Substitutions in an antibody Fv modelled against hemerythrin

The target is hemerythrin from Hyphomicrobiales: MSTSKANDTILDVRQIMPHMRHPLIFDTFDQLEPGKSFLVVNDHDPRPLLYRFGINYPGKFDWDYVAKGPEIWKVRISREAE

The starting Fv, with heavy (HC) and light (LC) chains each numbered sequentially: VH: EVQLVESGGGLVQPGGSLRLSCAASGFTLSSGLLHWVRQAPGKGLEWVAVVFTDIDDTNYADSVKGRFTISADTSKNTAYLQMNSLRAEDTAVYYCSRWRIKGGFKRNYWGQGTLVTVSS VL: DIQMTQSPSSLSASVGDRVTITCRASQDIGNFLAWYQQKPGKAPKLLIYSASYLASGVPSRFSGSRSGTDFTLTISSLQPEDFATYYCQQLNLLINTSTFGQGTKVEIK

Predicted starting complex, target first:
């Protein structure tokens, strides 16, 4: 029996300086095992982050909006299983 | 099996209206980009409209702004294109096309198209 | 508005030829460019996503590349089933828009 959907690590970036948010999120993604995910908590729609995932990780990620504002935005980011 | 099926095309007079449907099966329309793309007889592909269904964000080509409205009804797993104030130059085969976010934008699907003819 | 300038508009080639088709974007679009093949009476079929990645089930004779705002589709050795019209498409996720190139018809010589 697998513990698939391993516990989502919550990465709340609302208290992180704006220019450091994307590097931290990408570093977190790079450390994920294939098939694993984490939850990003942000104070606005992270659409620019989705664009950068498309550029940096084509074919390698999933993206699911979990909360859609207006105050709190949550996105589950998953590393595609190899 | 994943399918997109367009319907609602036909013959209409200039100034008229039509509503096109794009029914999805084998997957849900609740996430991703759904486009309407048209192709006039003997011509190339022209992007018409998009909805980013996750957040209900829409946009349109300048040629159809103010006349066409894209929408999605996730409970029916169907997208729509409401076309008003139709002109002869709107005559085309209309396709729906979808990009999934899952898998990092590597999966793209098309329907078979539905013909709209705008003629007196 | 982002313009996609595709060239040539048509070409004639023989089976076995190397075929090159280009799209130029009017501004930086990153790698959000797809290539499609379309045969008469059929919907387009995805060949290449994200500028250079081969779509599932597409023969390896197809490849895509990018240099700045110039994008190239290459067919290394043309086969009889490759006679078709080819299109590029850019996606702009930031402003939720898209544009197609004008198309390239590949005809038998």
């Amino acid at each position: 029996m697998s513990t698939s959907k391993a516990n989502d690590t919550i990465l709340d970036v609302r208290q992180i300086m704006p220019h450091m948010r994307h590097p931290l999120i990408f570093d977190t993604f790079d450390q994920l095992e294939p098939g694993k995910s984490f939850l990003v908590v942000n104070d606005h729609d992270p659409r620019p982050l989705l664009y950068r995932f498309g550029i940096n990780y084509p074919g390698k990620f999933d993206w699911d909006y979990v909360a859609k504002g207006p105050e709190i935005w949550k996105v589950r980011i998953s590393r595609e299983a190899e | 099996e994943v399918q997109l099926v367009e319907s609602g095309g036909g013959l209409v007079q200039p100034g008229g209206s039509l509503r096109l449907s794009c029914a999805a099966s084998g997957f849900t329309l609740s996430s991703g980009l759904l486009h309407w793309v048209r192709q006039a007889p003997g011509k190339g592909l022209e992007w018409v409209a998009v909805v980013f269904t996750d957040i209900d964000d829409t946009n349109y080509a300048d040629s159809v702004k103010g006349r066409f409205t894209i929408s999605a009804d996730t409970s029916k797993n169907t997208a729509y294109l409401q076309m008003n104030s139709l002109r002869a130059e709107d005559t085309a085969v209309y396709y729906c096309s979808r990009w999934r976010i899952k898998g990092g934008f590597k999966r793209n699907y098309w329907g078979q198209g539905t013909l709209v003819t705008v003629s007196s | 508005d982002i313009q996609m300038t595709q060239s040539p508009s048509s070409l004639s080639a023989s089976v076995g030829d190397r075929v090159t088709i280009t799209c130029r974007a009017s501004q930086d679009i990153g790698n959000f460019l797809a290539w499609y093949q379309q045969k008469p009476g059929k919907a387009p079929k995805l060949l290449i996503y994200s500028a250079s990645y081969l779509a599932s089930g597409v023969p390896s004779r197809f490849s895509g590349s990018r240099s700045g705002t110039d994008f190239t589709l290459t067919i290394s050795s043309l086969q009889p089933e490759d006679f078709a019209t080819y299109y590029c498409q850019q996606l702009n996720l930031l402003i939720n828009t898209s544009t197609f190139g004008q198309g390239t018809k590949v005809e038998i010589k």

All structures and outcomes here come from computed predictions, and no affinity has been measured.

The first round makes HC I101L in CDR-H3, where isoleucine rests against target L50 and W63. Predicted affinity rises, and the substitution is kept. Leucine touches the same residues, while hydrogen bonds appear from HC S31 to target D64 and from LC N31 to the target G54 backbone. Moving the side-chain branch outward may let the Fv settle better.

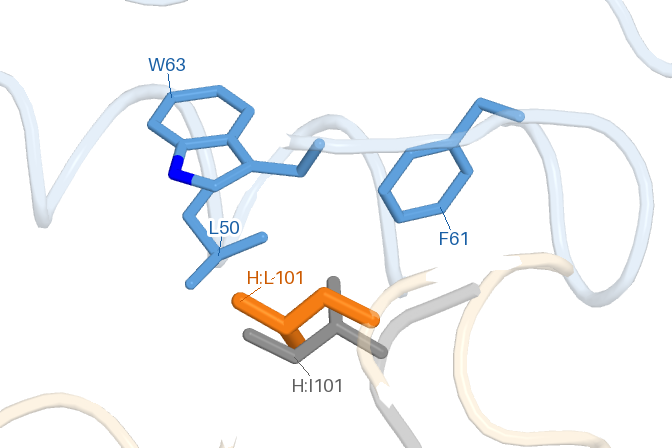
HC I101L near target L50, F61 and W63, with the old side chain gray, the new one orange and target residues blue. These views use one predicted model apiece and draw its polar contacts as dashes; only those that persist from model to model count as bonds in the text.

Next is LC F32Y in CDR-L1. The phenylalanine lies against Y51, G54 and I55 on a target helix. The variant is superior by the score and becomes the best design so far. Tyrosine retains those contacts and hydrogen-bonds to the target Y51 backbone, while LC L93 reaches target L50. Either addition could contribute.

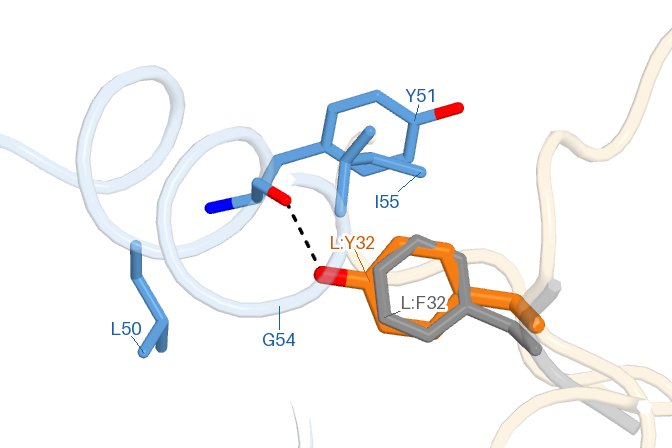
LC F32Y beside target Y51, G54 and I55.

HC G104I replaces a CDR-H3 glycine that forms backbone-to-backbone hydrogen bonds with target G59 and F61. This is expected to reduce affinity, so glycine stays. Isoleucine touches target F61 but loses both bonds, and HC F105 loses contact with target L50 and F61. A branched side chain probably prevents the loop's close backbone approach.

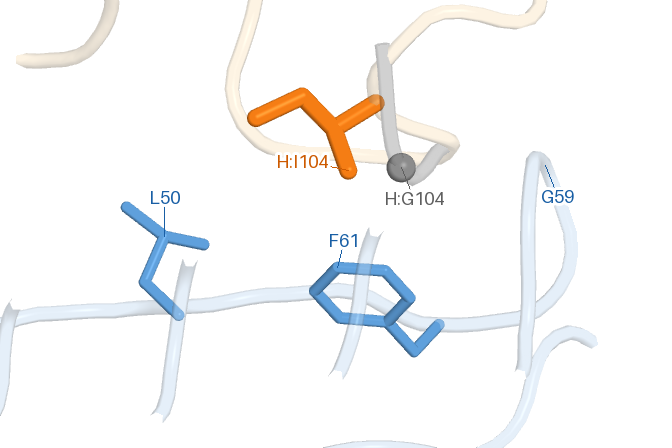
HC G104I near target G59 and F61.

The next round combines LC G30H/L93I. The CDR-L1 glycine only grazes target Y51 and I55; the CDR-L3 leucine contacts target L50 and Y51 and hydrogen-bonds through its backbone to target R47. Predicted affinity rises, and both substitutions are carried forward. Histidine now sits against target Y51 and I55, while isoleucine preserves the leucine's contacts. Fuller coverage of the helix is a plausible reason, but neither substitution is tested alone.

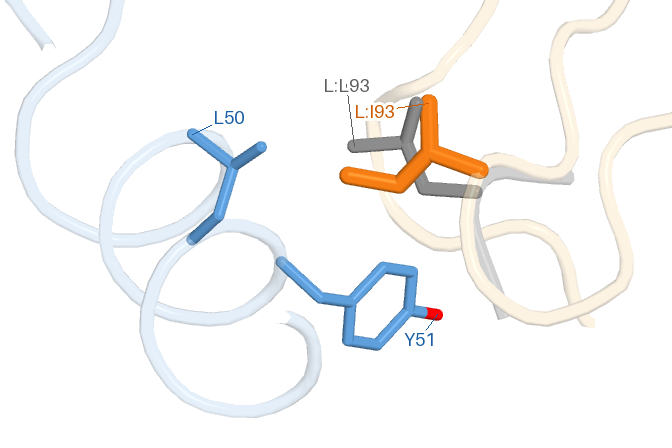
LC L93I beside target L50 and Y51.

LC L94Y changes a CDR-L3 leucine that leans on target Y51. The result is far inferior by the score, and leucine is retained. Tyrosine still touches target Y51 and adds target P48, so the contacts do not explain the drop. The larger ring may be hard to accommodate.

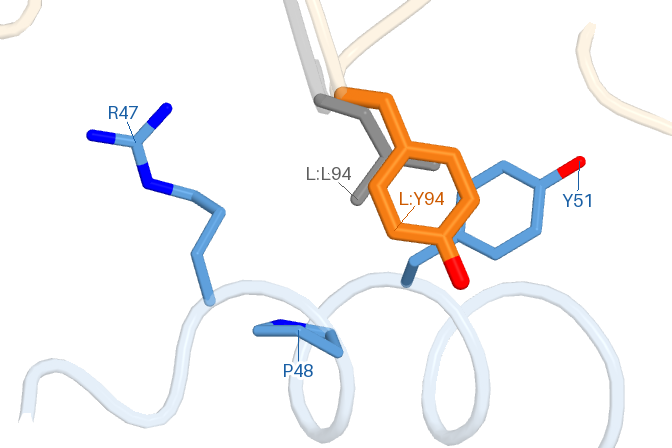
LC L94Y near target R47, P48 and Y51.

LC Y32L replaces the tyrosine that covers target Y51, G54 and I55 and bonds to the target Y51 backbone. Predicted affinity is about the same, and tyrosine stays. Leucine keeps target Y51 and I55 but loses the hydrogen bond and target G54, as contacts elsewhere rearrange. The bond therefore seems dispensable, and a nonaromatic hydrophobic side chain can serve here.

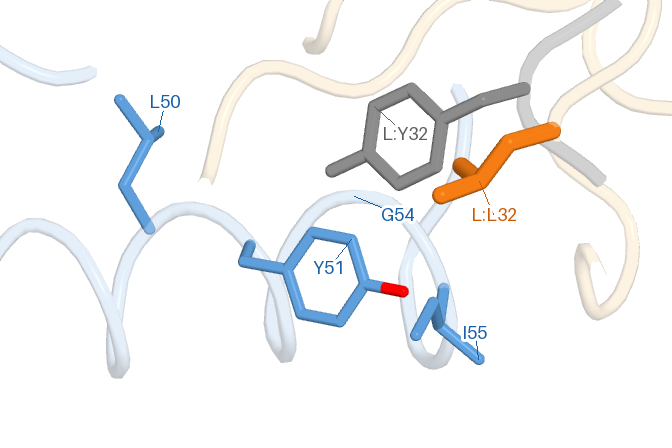
LC Y32L beside target Y51, G54 and I55.

HC L34I alters a CDR-H1 residue with no consistent target contact. The score hardly moves, and the substitution is not adopted. Isoleucine also stays clear of the target, which likely explains the indifference.

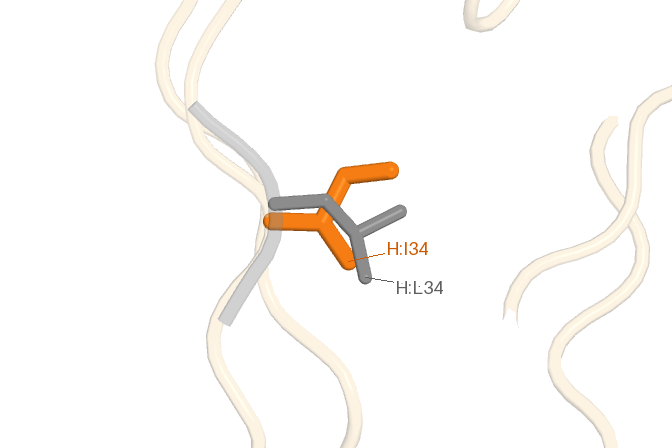
HC L34I, with no target residue near enough to draw.

HC R107F and LC N96D come together. The CDR-H3 arginine forms a salt bridge with target E80, and the CDR-L3 asparagine brushes target R47. Affinity is expected to stay about level, so neither is kept. Phenylalanine makes no lasting contact, aspartate forms a salt bridge with target R47, and HC D57 comes near the like-charged target D45. These changes may offset one another, or each may matter little.

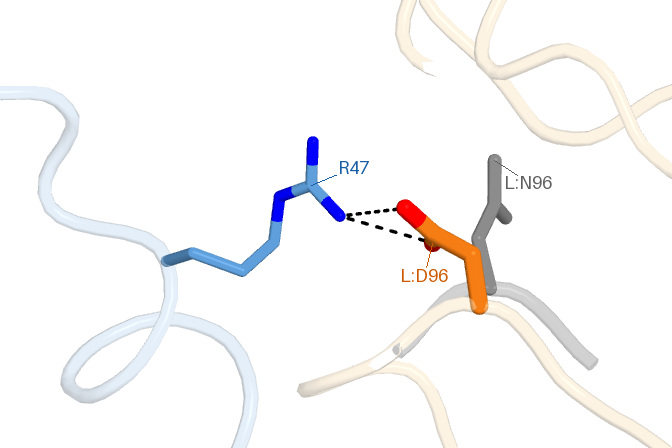
LC N96D beside target R47.

Another round pairs HC D54G with LC Y32D. The CDR-H2 aspartate touches target Y65 and bonds through its backbone to target K68, while the tyrosine covers target Y51, G54 and I55. Predicted affinity falls sharply, and both are discarded. The variant cannot be placed reliably on the target, so its contacts are unknown. A charge against a largely nonpolar patch could be costly, as could a looser CDR-H2, but the effects cannot be separated.

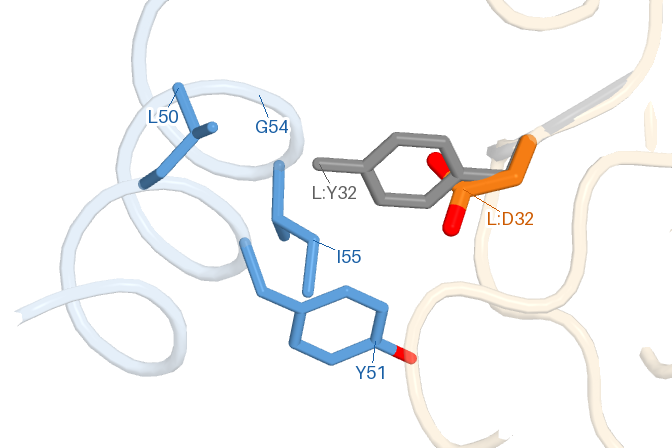
LC Y32D overlaid on the earlier design's pose, near target Y51, G54 and I55.

HC T53F is tried with LC I93A. The CDR-H2 threonine has no regular target contact, whereas the isoleucine meets target L50 and Y51 and bonds to target R47. The pair is expected to reduce affinity greatly and is dropped. Alanine keeps only the backbone bond, phenylalanine finds no partner, and HC F52 loses target Y65. Lost hydrophobic contact is a likely cause, though the phenylalanine could also disturb its loop.

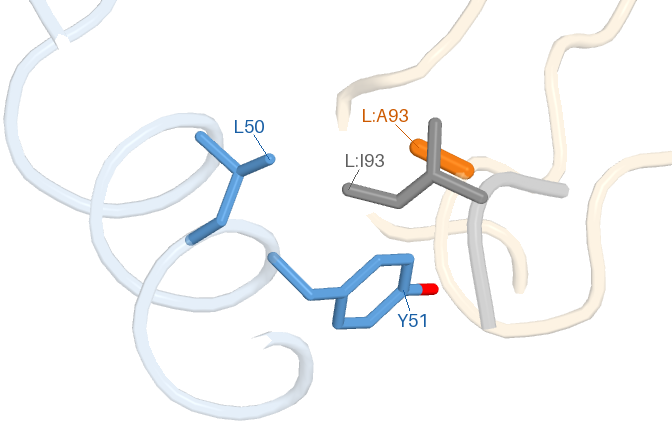
LC I93A beside target L50 and Y51.

HC R107Y replaces the arginine paired with target E80, this time alone. The variant is comparable by the score, and arginine remains. Tyrosine makes no persistent contact, and HC K106 also loses its bonds to target G59 and E80. These salt bridges apparently contribute little, perhaps because water competes for the charges.

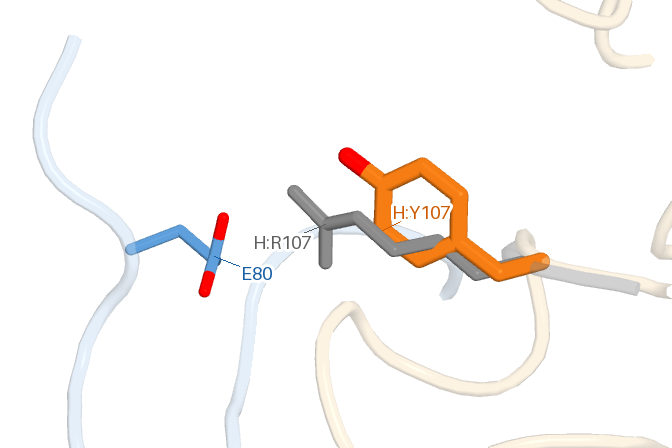
HC R107Y near target E80.

HC T53S shortens the threonine that makes no regular contact with the target. Predicted affinity is essentially unchanged, so threonine stays. Serine makes none either, and the missing methyl group seems unimportant.

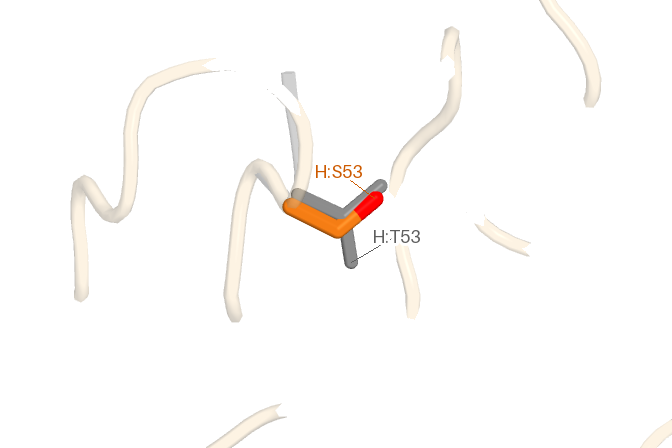
HC T53S, with no target residue close enough to show.

HC L101K changes the leucine that now rests on target W63. Predicted affinity falls, and leucine is kept. Lysine still touches target W63 and hydrogen-bonds to its backbone, but HC F105 loses target G54 and F61, and the bond to target G59 shifts from HC G104 to HC G103. A charge in this hydrophobic setting probably unsettles the loop more than the new bond repays.

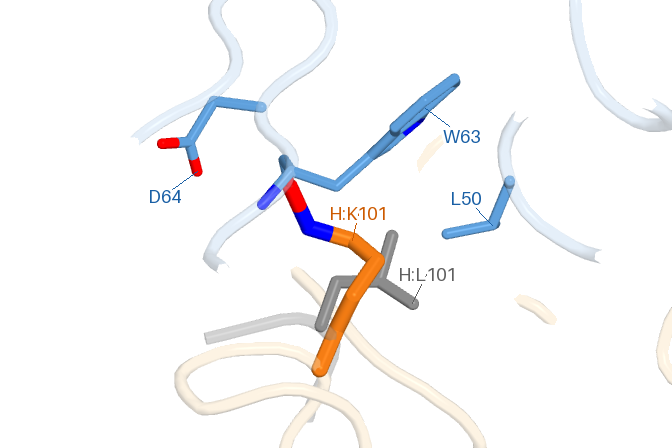
HC L101K near target L50, W63 and D64.

HC G103V replaces a CDR-H3 glycine whose backbone bonds to target D62 and to the target F61 backbone. This variant is inferior by the score and is set aside. Valine keeps only the bond to target D62, and HC K102 switches its salt bridge from target D62 to D64. As at HC G104, added bulk likely disrupts the backbone pairing.

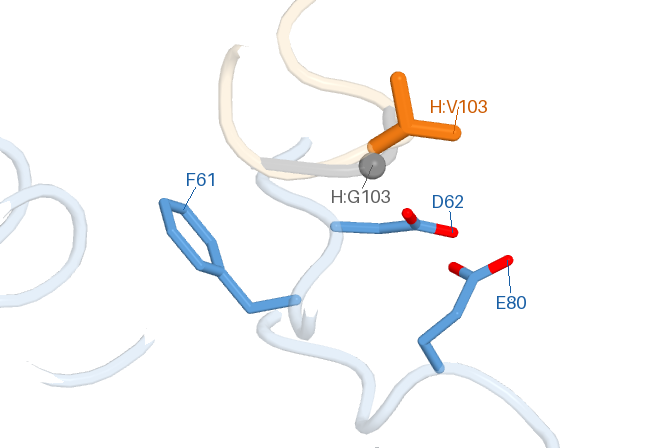
HC G103V near target F61, D62 and E80.

HC L33Y/T53L changes two residues, in CDR-H1 and CDR-H2, that lack stable target contacts. No clear change in affinity is predicted, and neither is retained. Tyrosine just reaches target R47 and L50, and leucine stays out of contact. Gains around target R47 may balance losses elsewhere, including the contact of HC F52 with target L50.

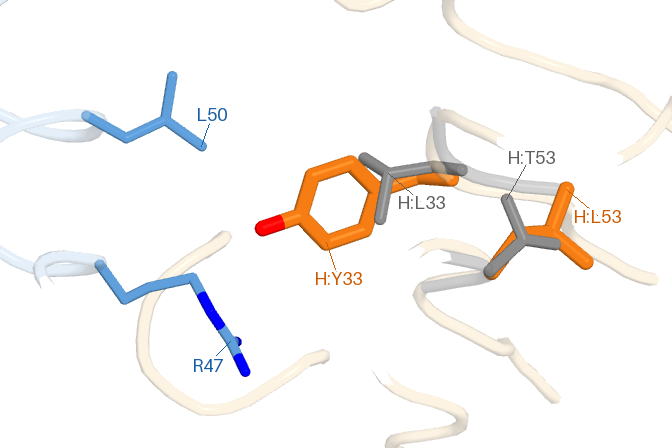
HC L33Y/T53L, with target R47 and L50.

HC K102L replaces a CDR-H3 lysine that lies against target D62 and forms salt bridges with target D62 and E80. The substitution is expected to reduce affinity, so lysine stays. Leucine still touches target D62 but cannot pair with either charge. Since other salt bridges to target E80 seem expendable, the one to target D62 may matter more.

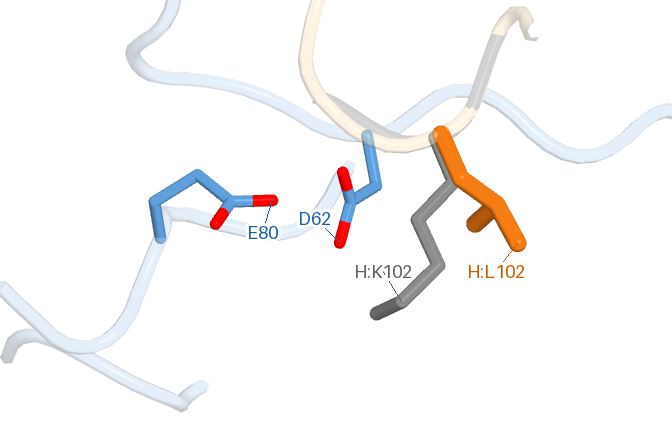
HC K102L near target D62 and E80.

The best design overall carries HC I101L and LC G30H/F32Y/L93I. It is far superior to the start by the score, and its interface is predicted with confidence.

Its sequences are: VH: EVQLVESGGGLVQPGGSLRLSCAASGFTLSSGLLHWVRQAPGKGLEWVAVVFTDIDDTNYADSVKGRFTISADTSKNTAYLQMNSLRAEDTAVYYCSRWRLKGGFKRNYWGQGTLVTVSS VL: DIQMTQSPSSLSASVGDRVTITCRASQDIHNYLAWYQQKPGKAPKLLIYSASYLASGVPSRFSGSRSGTDFTLTISSLQPEDFATYYCQQLNILINTSTFGQGTKVEIK

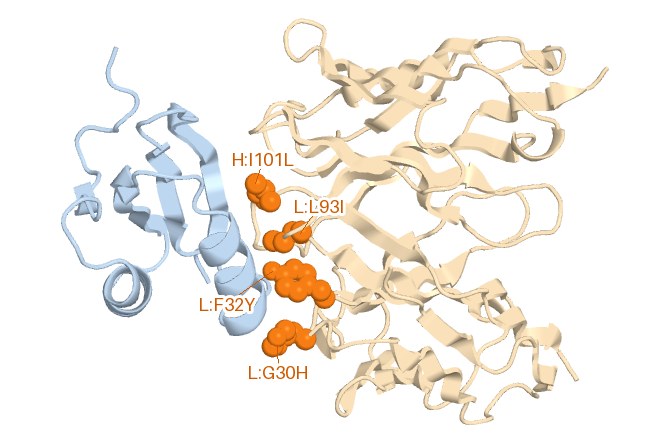
The final complex, with the target pale blue, the Fv pale orange and side chains that differ from the start shown as orange spheres.

The predictions favor a binder that covers the target helix at L50, Y51, G54 and I55 with well-fitted, uncharged side chains: tyrosine or leucine at LC 32, leucine rather than tyrosine at LC 94, and histidine at LC 30 together with isoleucine at LC 93. Aspartate at LC 32 and alanine at LC 93 warrant caution, though each is seen only alongside another substitution.

Along target G59 to W63, the predictions favor leucine at HC 101, a positive charge at HC 102, and glycines at HC 103 and 104 that allow backbone pairing and leave HC F105 against target L50 and F61. They disfavor lysine at HC 101, loss of the HC 102 charge, and branched residues in place of either glycine. CDR-H2 completes the modelled interface, with HC F52, D54 and I55 around target Y65 and HC D57 paired with target R47, although their individual importance is untested. The arginine at HC 107 appears optional.